Nanobody replacements against a PqqD family protein

The target is a PqqD family protein from Halobacteriovorax. The binding site spans several strands and their neighbouring loops, mixing hydrophobic and charged side chains.

Target sequence: MSTFENIKIKFQEEIVSRKNENGSVILMKMDNSDVFFKVDGIAAEIYKELEKGKPLSEIFTSLTEKFPGKEDQITNDINSLLKKMRDYNLLCA

Starting nanobody: QVQLQESGGGLVQPGGSLTLSCAASGYGLDRLFAGWFRQAPGKENEGVAAIELGSGGTTYADSVKGRFTISRDNAKDTVYLRMNSLKPEDTAIYYCASLMEDLSTGDLYRYWGQGTQVTVSS

The two are predicted to dock like this:
């Protein structure tokens, strides 16, 4: 049973991103000069799928197919990234 | 040291046009993004337009879409904001900003210009 609903995450403000060859993503919130950071590893993959507009349930399913047996880790990674983005006011309520 | 130098601001009538320039100079960092932010009297700072300097990808605030165009000339380390169909609500100090990376450390740095005034009034 999926732990995530078929929900698309909507970004609060215009965000620019640069995808590096090593898989990391650097992002900056255009309307707030103090918000920029680097995302790497699985978090970068989650971010890229969110940016494409994929629903959380599809992201979870895709990652669990890639990494069998890691469902709890994947759940934690998704929730941690979403919390970080929400804390920086990057997501719509 | 990295320096950002803005130019092109001024007084213009409603419906008019201006082009802002932001020249980067200085030593040693890889430029990732450049953009324009503005602050009107009594208002919060807001993003206007940004460009990813490698791919040329752009984004715009909804309030300026279709009227403003950001562009780059990487050979001159210069970014431009062409502003058409200017309105009184576009009156603000416009700041150039750039995000840069030290490739040896991976550290990120944000730099700001001093600002240039744009006034749209009859």
């Amino acid at each position: 049973m999926s732990t995530f609903e078929n929900i698309k995450i909507k970004f609060q403000e215009e965000i620019v991103s640069r995808k590096n060859e090593n898989g990391s993503v650097i992002l900056m919130k255009m309307d707030n000069s103090d918000v920029f950071f680097k995302v790497d590893g699985i978090a970068a993959e989650i971010y890229k799928e969110l940016e494409k507009g994929k629903p959380l349930s599809e992201i979870f399913t895709s990652l669990t197919e890639k990494f069998p047996g890691k469902e709890d880790q994947i759940t934690n990674d998704i929730n941690s990234l979403l919390k970080k983005m929400r804390d920086y006011n990057l997501l719509c309520a | 040291q990295v320096q950002l130098q803005e130019s092109g601001g001024g007084l213009v009538q409603p419906g008019g046009s201006l082009t802002l320039s932001c020249a980067a100079s200085g030593y040693g960092l890889d430029r990732l993004f450049a953009g324009w932010f503005r602050q009107a009297p009594g208002k919060e700072n807001e993003g206007v337009a940004a460009i990813e300097l490698g791919s040329g990808g752009t984004t715009y605030a909804d309030s300026v879409k279709g009227r403003f165009t950001i562009s780059r000339d990487n050979a001159k380390d210069t970014v431009y904001l062409r502003m058409n169909s200017l309105k009184p609500e576009d009156t603000a100090i416009y700041y150039c900003a750039s995000l840069m990376e030290d490739l040896s450390t991976g550290d990120l740095y944000r730099y700001w210009g001093q600002g240039t005034q744009v006034t749209v009034s009859s």

The target's site comprises strand residues I15 to R18, I26 to K29 and F36 to K38, plus loop residues including E13, E14, M30 and D34. Numbering runs sequentially along each chain, without an antibody scheme. All structures and outcomes here are computer predictions, not measurements. Every replacement is in the binder, and each mutant is compared with the template, the best design up to that point.

Are D30Q, F33D and R110H together predicted to make a better or a worse binder?

Prediction: A worse binder. The mutant has no reliable pose. In the template's CDR1, D30 forms a salt bridge with target R18, and F33 lies against target V16, I26 and M28. Losing that bridge or burying an aspartate could each be costly, as could shortening CDR3 residue R110.

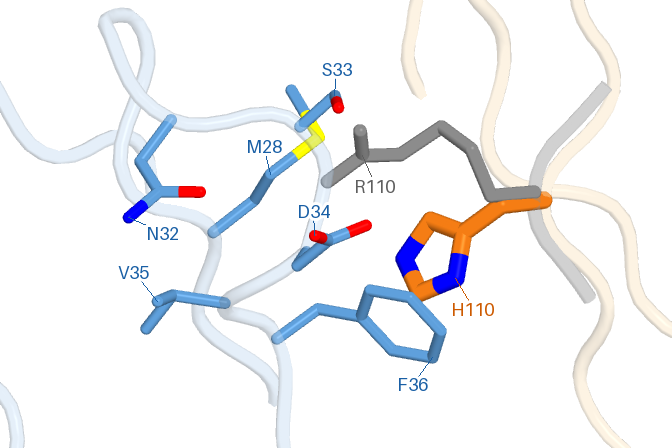
R110H overlaid on the template's pose near target M28, D34 and F36, with the old side chain gray, the new one orange and target residues blue. Throughout, dashed lines are the polar contacts of just the one model drawn; the text goes by what most predictions agree on, which may be fewer bonds.

Would R110K be expected to help or hurt the interaction?

Prediction: Neither, really. The arginine touches target M28 and F36; the lysine keeps F36 and pairs with target D34 instead of touching M28. Either long, positive side chain seems to suit this spot. The template keeps R110.

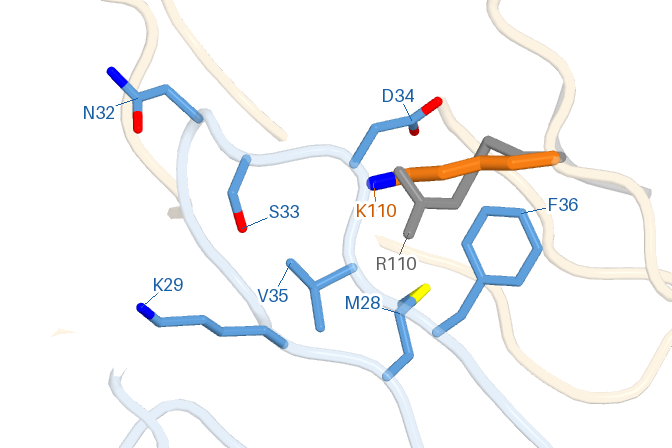
R110K near target M28, D34 and F36.

Is predicted binding worse or better with G54L?

Prediction: Better. The CDR2 glycine has no steady contact, whereas leucine reaches target R18, plausibly sheltering the nonpolar part of its side chain. G54L joins the template.

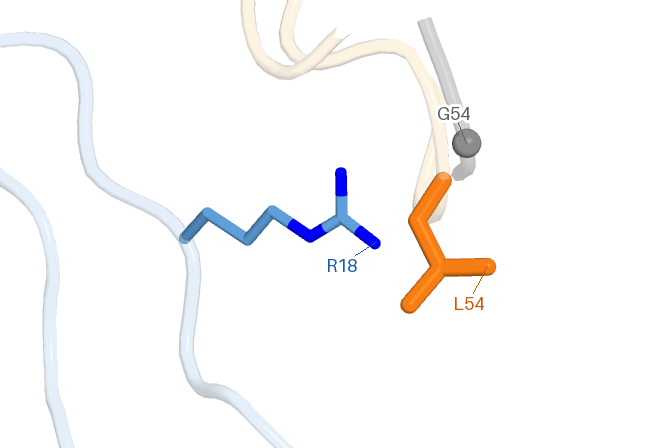
G54L beside target R18.

Is the D30M mutant predicted to bind worse than the template?

Prediction: Yes, it is worse. The model cannot place it with confidence. Methionine cannot replace the aspartate's salt bridge to target R18, which suggests that this charge helps position CDR1.

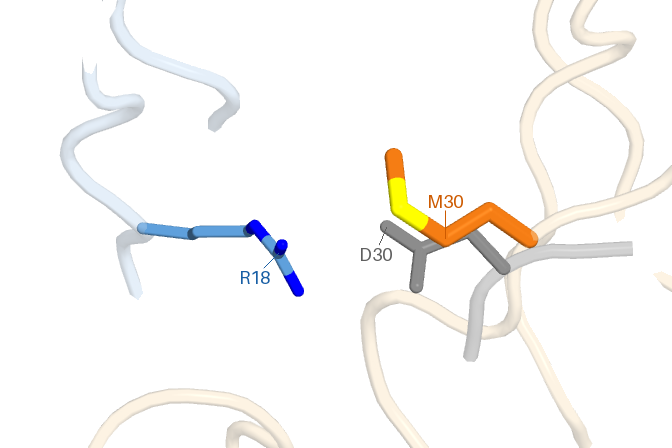
D30M beside target R18.

True or false: I51R, E52Y and R110N would cost the binder some predicted binding.

Prediction: True, much is lost. No dependable pose emerges. In CDR2, I51 has no steady target contact, but E52 pairs with target R18. In this template R110 pairs with target D34 and hydrogen-bonds to the target's S33 backbone. Removing both salt bridges is a plausible cause.

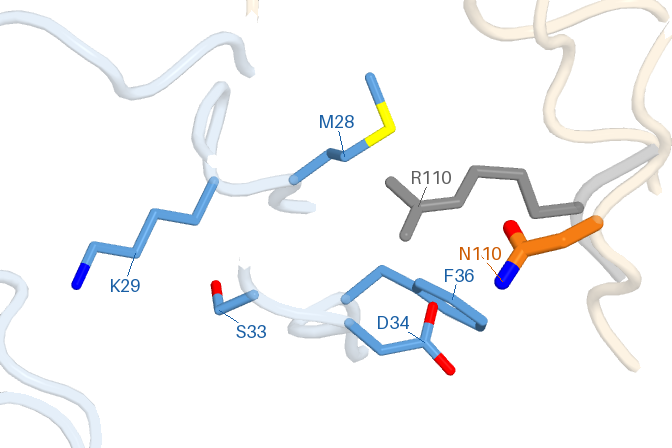
R110N overlaid on the template's pose near target S33, D34 and F36.

Do A50K and R110I compromise modelled recognition of the target?

Prediction: Yes, recognition is compromised. The pose is uncertain. Little A50 in CDR2 sits against target M30, where a lysine may be too long and polar, and isoleucine at 110 cannot pair with target D34. Either could be responsible.

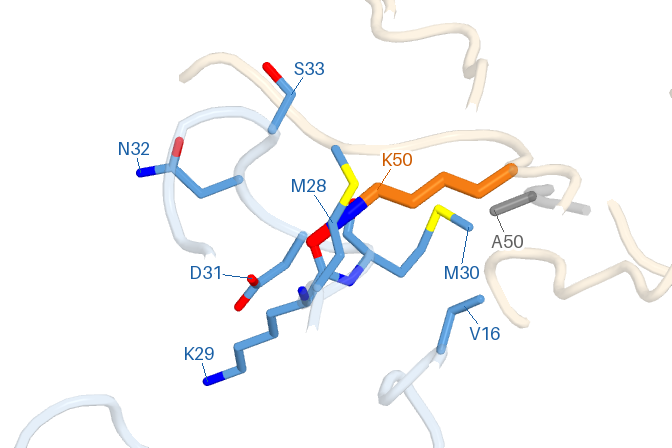
A50K near target V16, M28 and M30.

Should L32Q, L108D and R110Y yield a better or a worse binder in the model?

Prediction: A far worse binder. It finds no convincing pose. The template's L32 rests on target R18 and I26, and its CDR3 residue L108 on target I26, F36 and F37. Polar replacements probably suit this greasy surface poorly, and the charge at 110 goes too.

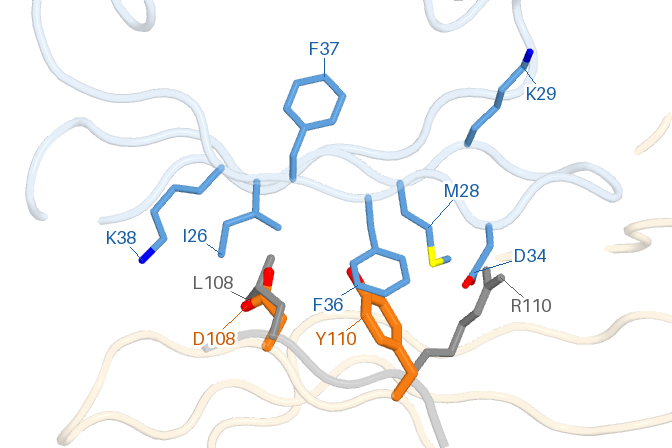
R110Y and L108D overlaid on the template's pose near target I26, D34, F36 and F37.

Would D30Q with F33V help or hurt the predicted interaction?

Prediction: Hurt, and badly. No placement is trustworthy. Glutamine gives up the charge facing target R18, while valine, though hydrophobic, may be too short to cover target V16, I26 and M28 as F33 does.

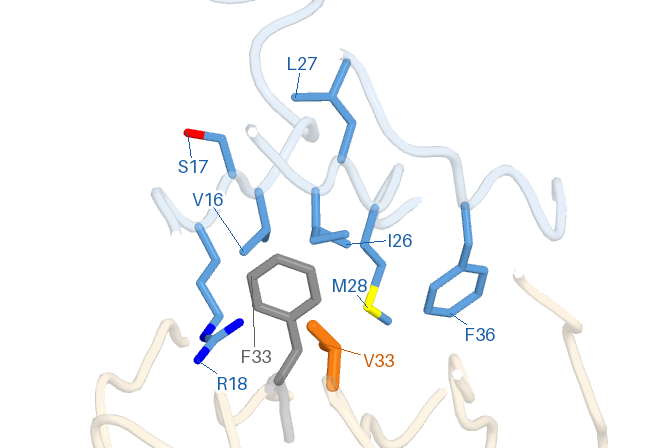
F33V near target V16, I26 and M28.

Is computed binding worse or better with L32D, G106W and R110H?

Prediction: Much worse. The mutant lacks a reliable pose. Aspartate brings charge to the contact with target I26, tryptophan adds bulk where CDR3 residue G106 only grazes target K38, and histidine is a poor substitute in the salt bridge to target D34. Their effects cannot be separated.

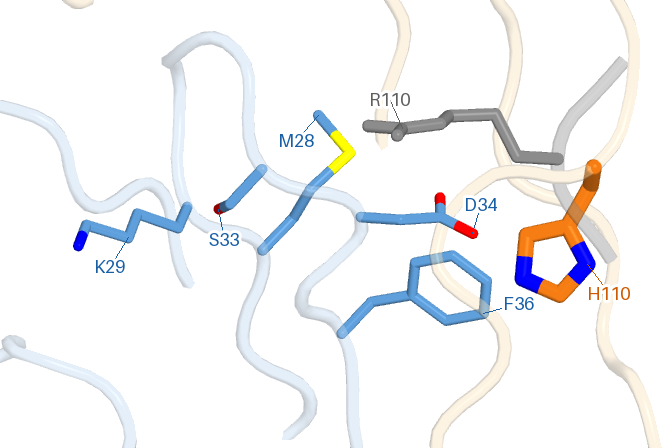
R110H overlaid on the template's pose near target S33, D34 and F36.

Is the mutant with L32P, L54M and L99R expected to bind worse than the template?

Prediction: Yes, far worse. Its position on the target is unresolved. L99 in CDR3 lies against target M28 and F36, an unpromising place for a charge. Proline may also distort CDR1, while methionine at 54, replacing a leucine that touches target R18, is chemically milder.

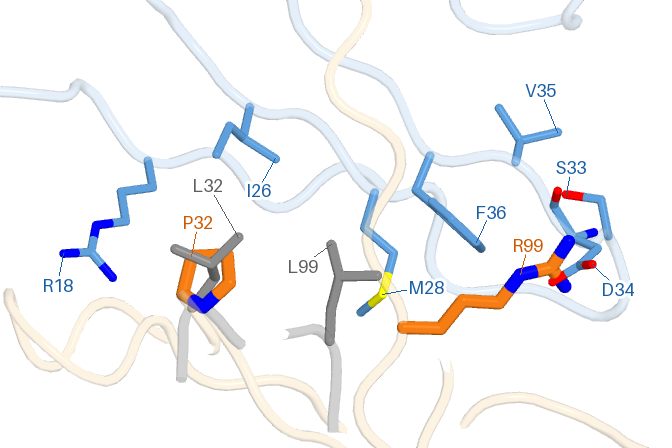
L99R and L32P overlaid on the template's pose near target R18, I26, M28 and F36.

True or false: R31Y, T59W and L99V would reduce predicted binding.

Prediction: False; it gains binding. In CDR2, T59 only brushes the target, whereas tryptophan lies against target E14, V16 and M30 and hydrogen-bonds to the target's E13 backbone. Binder G47 gains a backbone hydrogen bond with target M30. V99 still touches target M28 and F36. The gain comes despite Y31 losing the backbone hydrogen bond to target R18, and binder K65 its salt bridge to target E13. All three replacements enter the template.

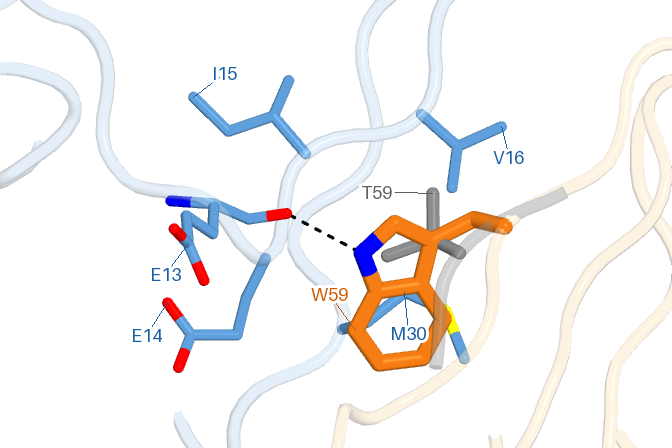
T59W near target E13, E14, V16 and M30.

Do E52Y and L108I compromise predicted recognition?

Prediction: Yes, severely. The model settles on no firm pose. Tyrosine removes the salt bridge from E52 to target R18, and isoleucine branches differently from L108 against target I26, F36 and F37. The lost charge is the more obvious suspect, but neither change is isolated.

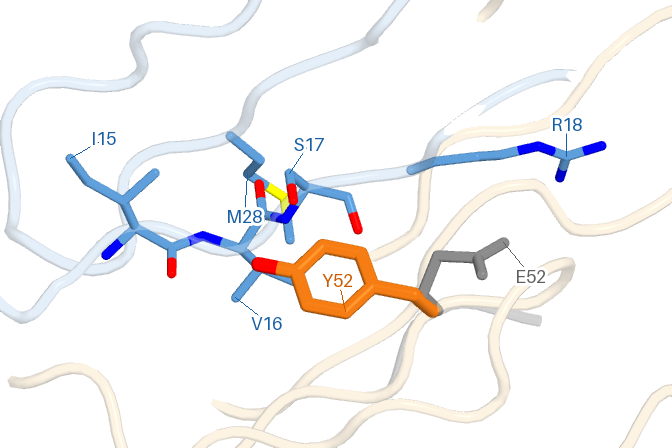
E52Y overlaid on the template's pose near target V16, S17 and R18.

Do L32V and F33L give a better or a worse predicted binder?

Prediction: A better binder. V32 keeps the contacts with target R18 and I26. L33 still covers target V16, I26 and M28, leaving R18 and reaching L27. Backbone hydrogen bonds return between binder Y31 and target R18, and binder G106 and target K38, although L54 loses touch with R18 and W59 with V16. The smaller pair may let CDR1 sit closer. Both are carried forward.

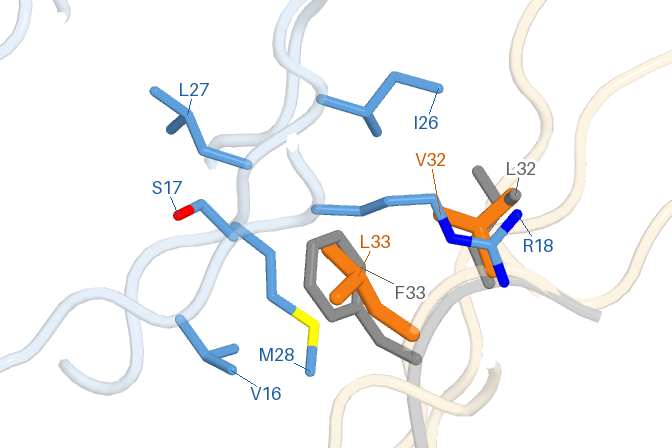
F33L and L32V near target V16, R18, I26, L27 and M28.

Would G35R with R110K help or hurt the modelled interaction?

Prediction: Hurt, by a wide margin. K110 preserves the contacts with target D34 and F36. Where G35 in CDR1 skims target M28 and M30, arginine presses on M30, and binder L33 loses target S17, I26 and L27. Since R110K alone is neutral in an earlier template, crowding by R35 is the likelier cause.

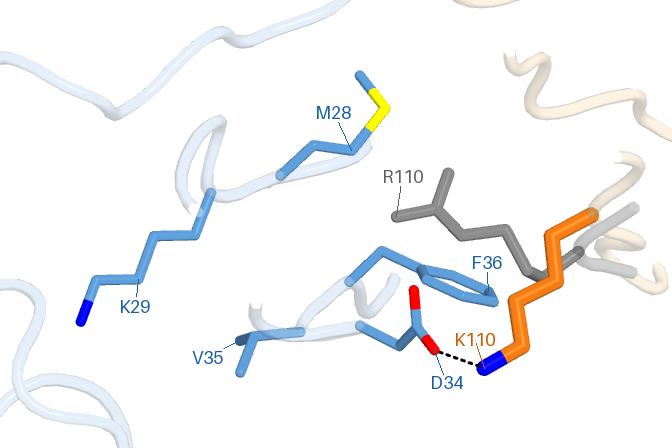
R110K near target D34 and F36.

Is expected binding worse or better with Y31P and E101R?

Prediction: Far worse. No credible pose is found. E101 in CDR3 forms a salt bridge with target K38, which arginine would repel. Proline may also disturb the backbone hydrogen bond between binder position 31 and target R18.

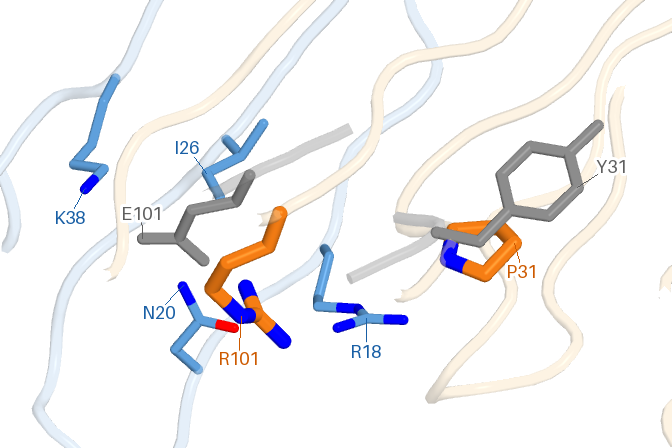
E101R and Y31P overlaid on the template's pose near target R18 and K38.

Is the mutant with V32L and E52D predicted to bind worse than the template?

Prediction: Yes, it is worse. L32 keeps the valine's contacts and adds a backbone hydrogen bond to target R18. However, D52 touches R18 without a salt bridge, and binder D30 loses its bridge as well. Aspartate may be too short here, though the leucine could also shift the loop.

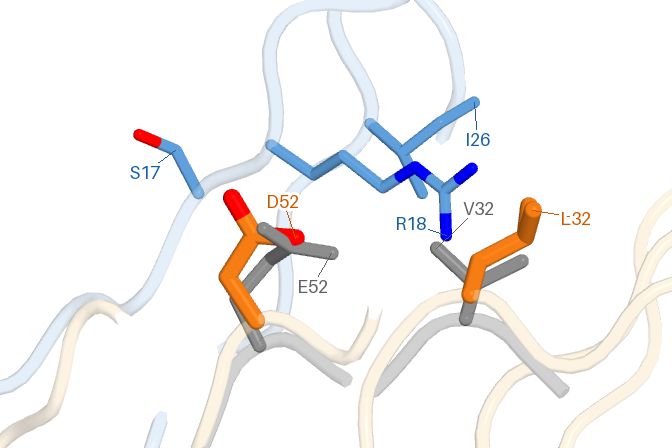
V32L and E52D near target S17, R18 and I26.

True or false: W59T would cost the binder some predicted binding.

Prediction: True, binding is lost. Threonine contacts the same target residues, E13, E14 and M30, so those contacts alone do not explain it. Elsewhere, binder G47 loses its backbone hydrogen bond with target M30, and binder W112 leaves target D34. The large ring may hold the framework against the target, which supports a role for T59W in the earlier gain.

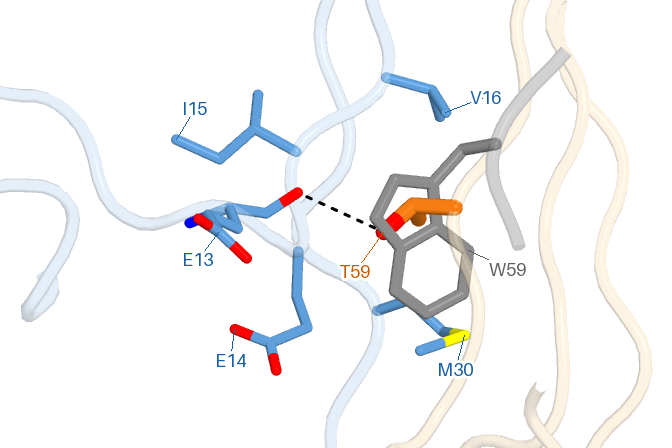
W59T near target E13, E14 and M30.

Does V32F compromise computed recognition of the target?

Prediction: Yes, greatly. Phenylalanine still touches target R18 and I26, and new contacts appear elsewhere, but binder Y31 loses its backbone hydrogen bond to R18 and W112 again leaves target D34. The ring is probably too bulky for CDR1 to settle.

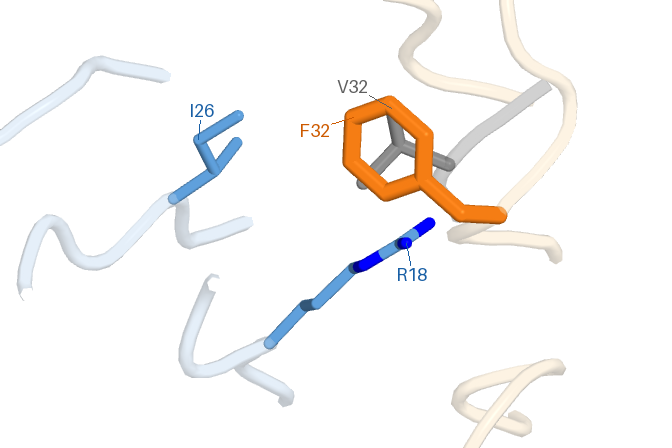
V32F beside target R18 and I26.

Would V99I and E101D make a better or a worse binder in the model?

Prediction: Neither; it stays comparable. I99 keeps the contacts with target M28 and F36, while D101 retains the salt bridge to target K38 and also touches I26. Preserving the chemistry seems sufficient here. The template is unchanged.

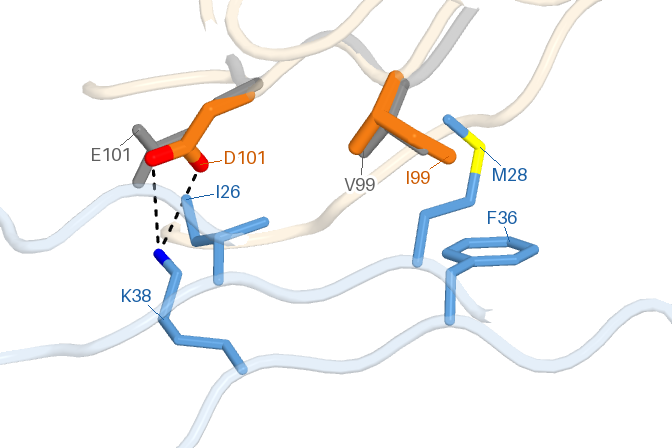
V99I and E101D near target I26, M28, F36 and K38.

The best design carries R31Y, L32V, F33L, G54L, T59W and L99V. It is predicted to bind far better than the starting nanobody, with moderate confidence in the modelled interface.

Final sequence: QVQLQESGGGLVQPGGSLTLSCAASGYGLDYVLAGWFRQAPGKENEGVAAIELLSGGTWYADSVKGRFTISRDNAKDTVYLRMNSLKPEDTAIYYCASVMEDLSTGDLYRYWGQGTQVTVSS

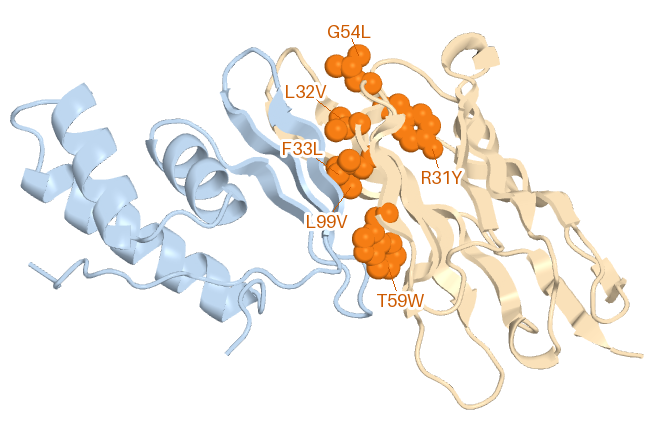
The final complex, with the target pale blue, the binder pale orange and side chains that differ from the start shown as orange spheres.

The predictions favor a closely fitted hydrophobic centre. Valine at binder position 32 and leucine at 33 cover target V16, I26 and M28, while aliphatic residues at 99 and 108 meet target F36. Tryptophan is preferred to threonine at 59, beside target E14 and M30. Leucine at 54 helps when introduced, though its contact with target R18 does not persist.

Around that centre, they favor complementary charges: binder D30 and E52 for target R18, an acid at 101 for target K38, and arginine or lysine at 110 for target D34. They disfavor removing those charges, putting polar residues in the centre, and adding bulk at 32 or, less certainly, at 35 and 50. The advice on positions 30, 32, 54 and 59 is firmest, because it draws on single replacements.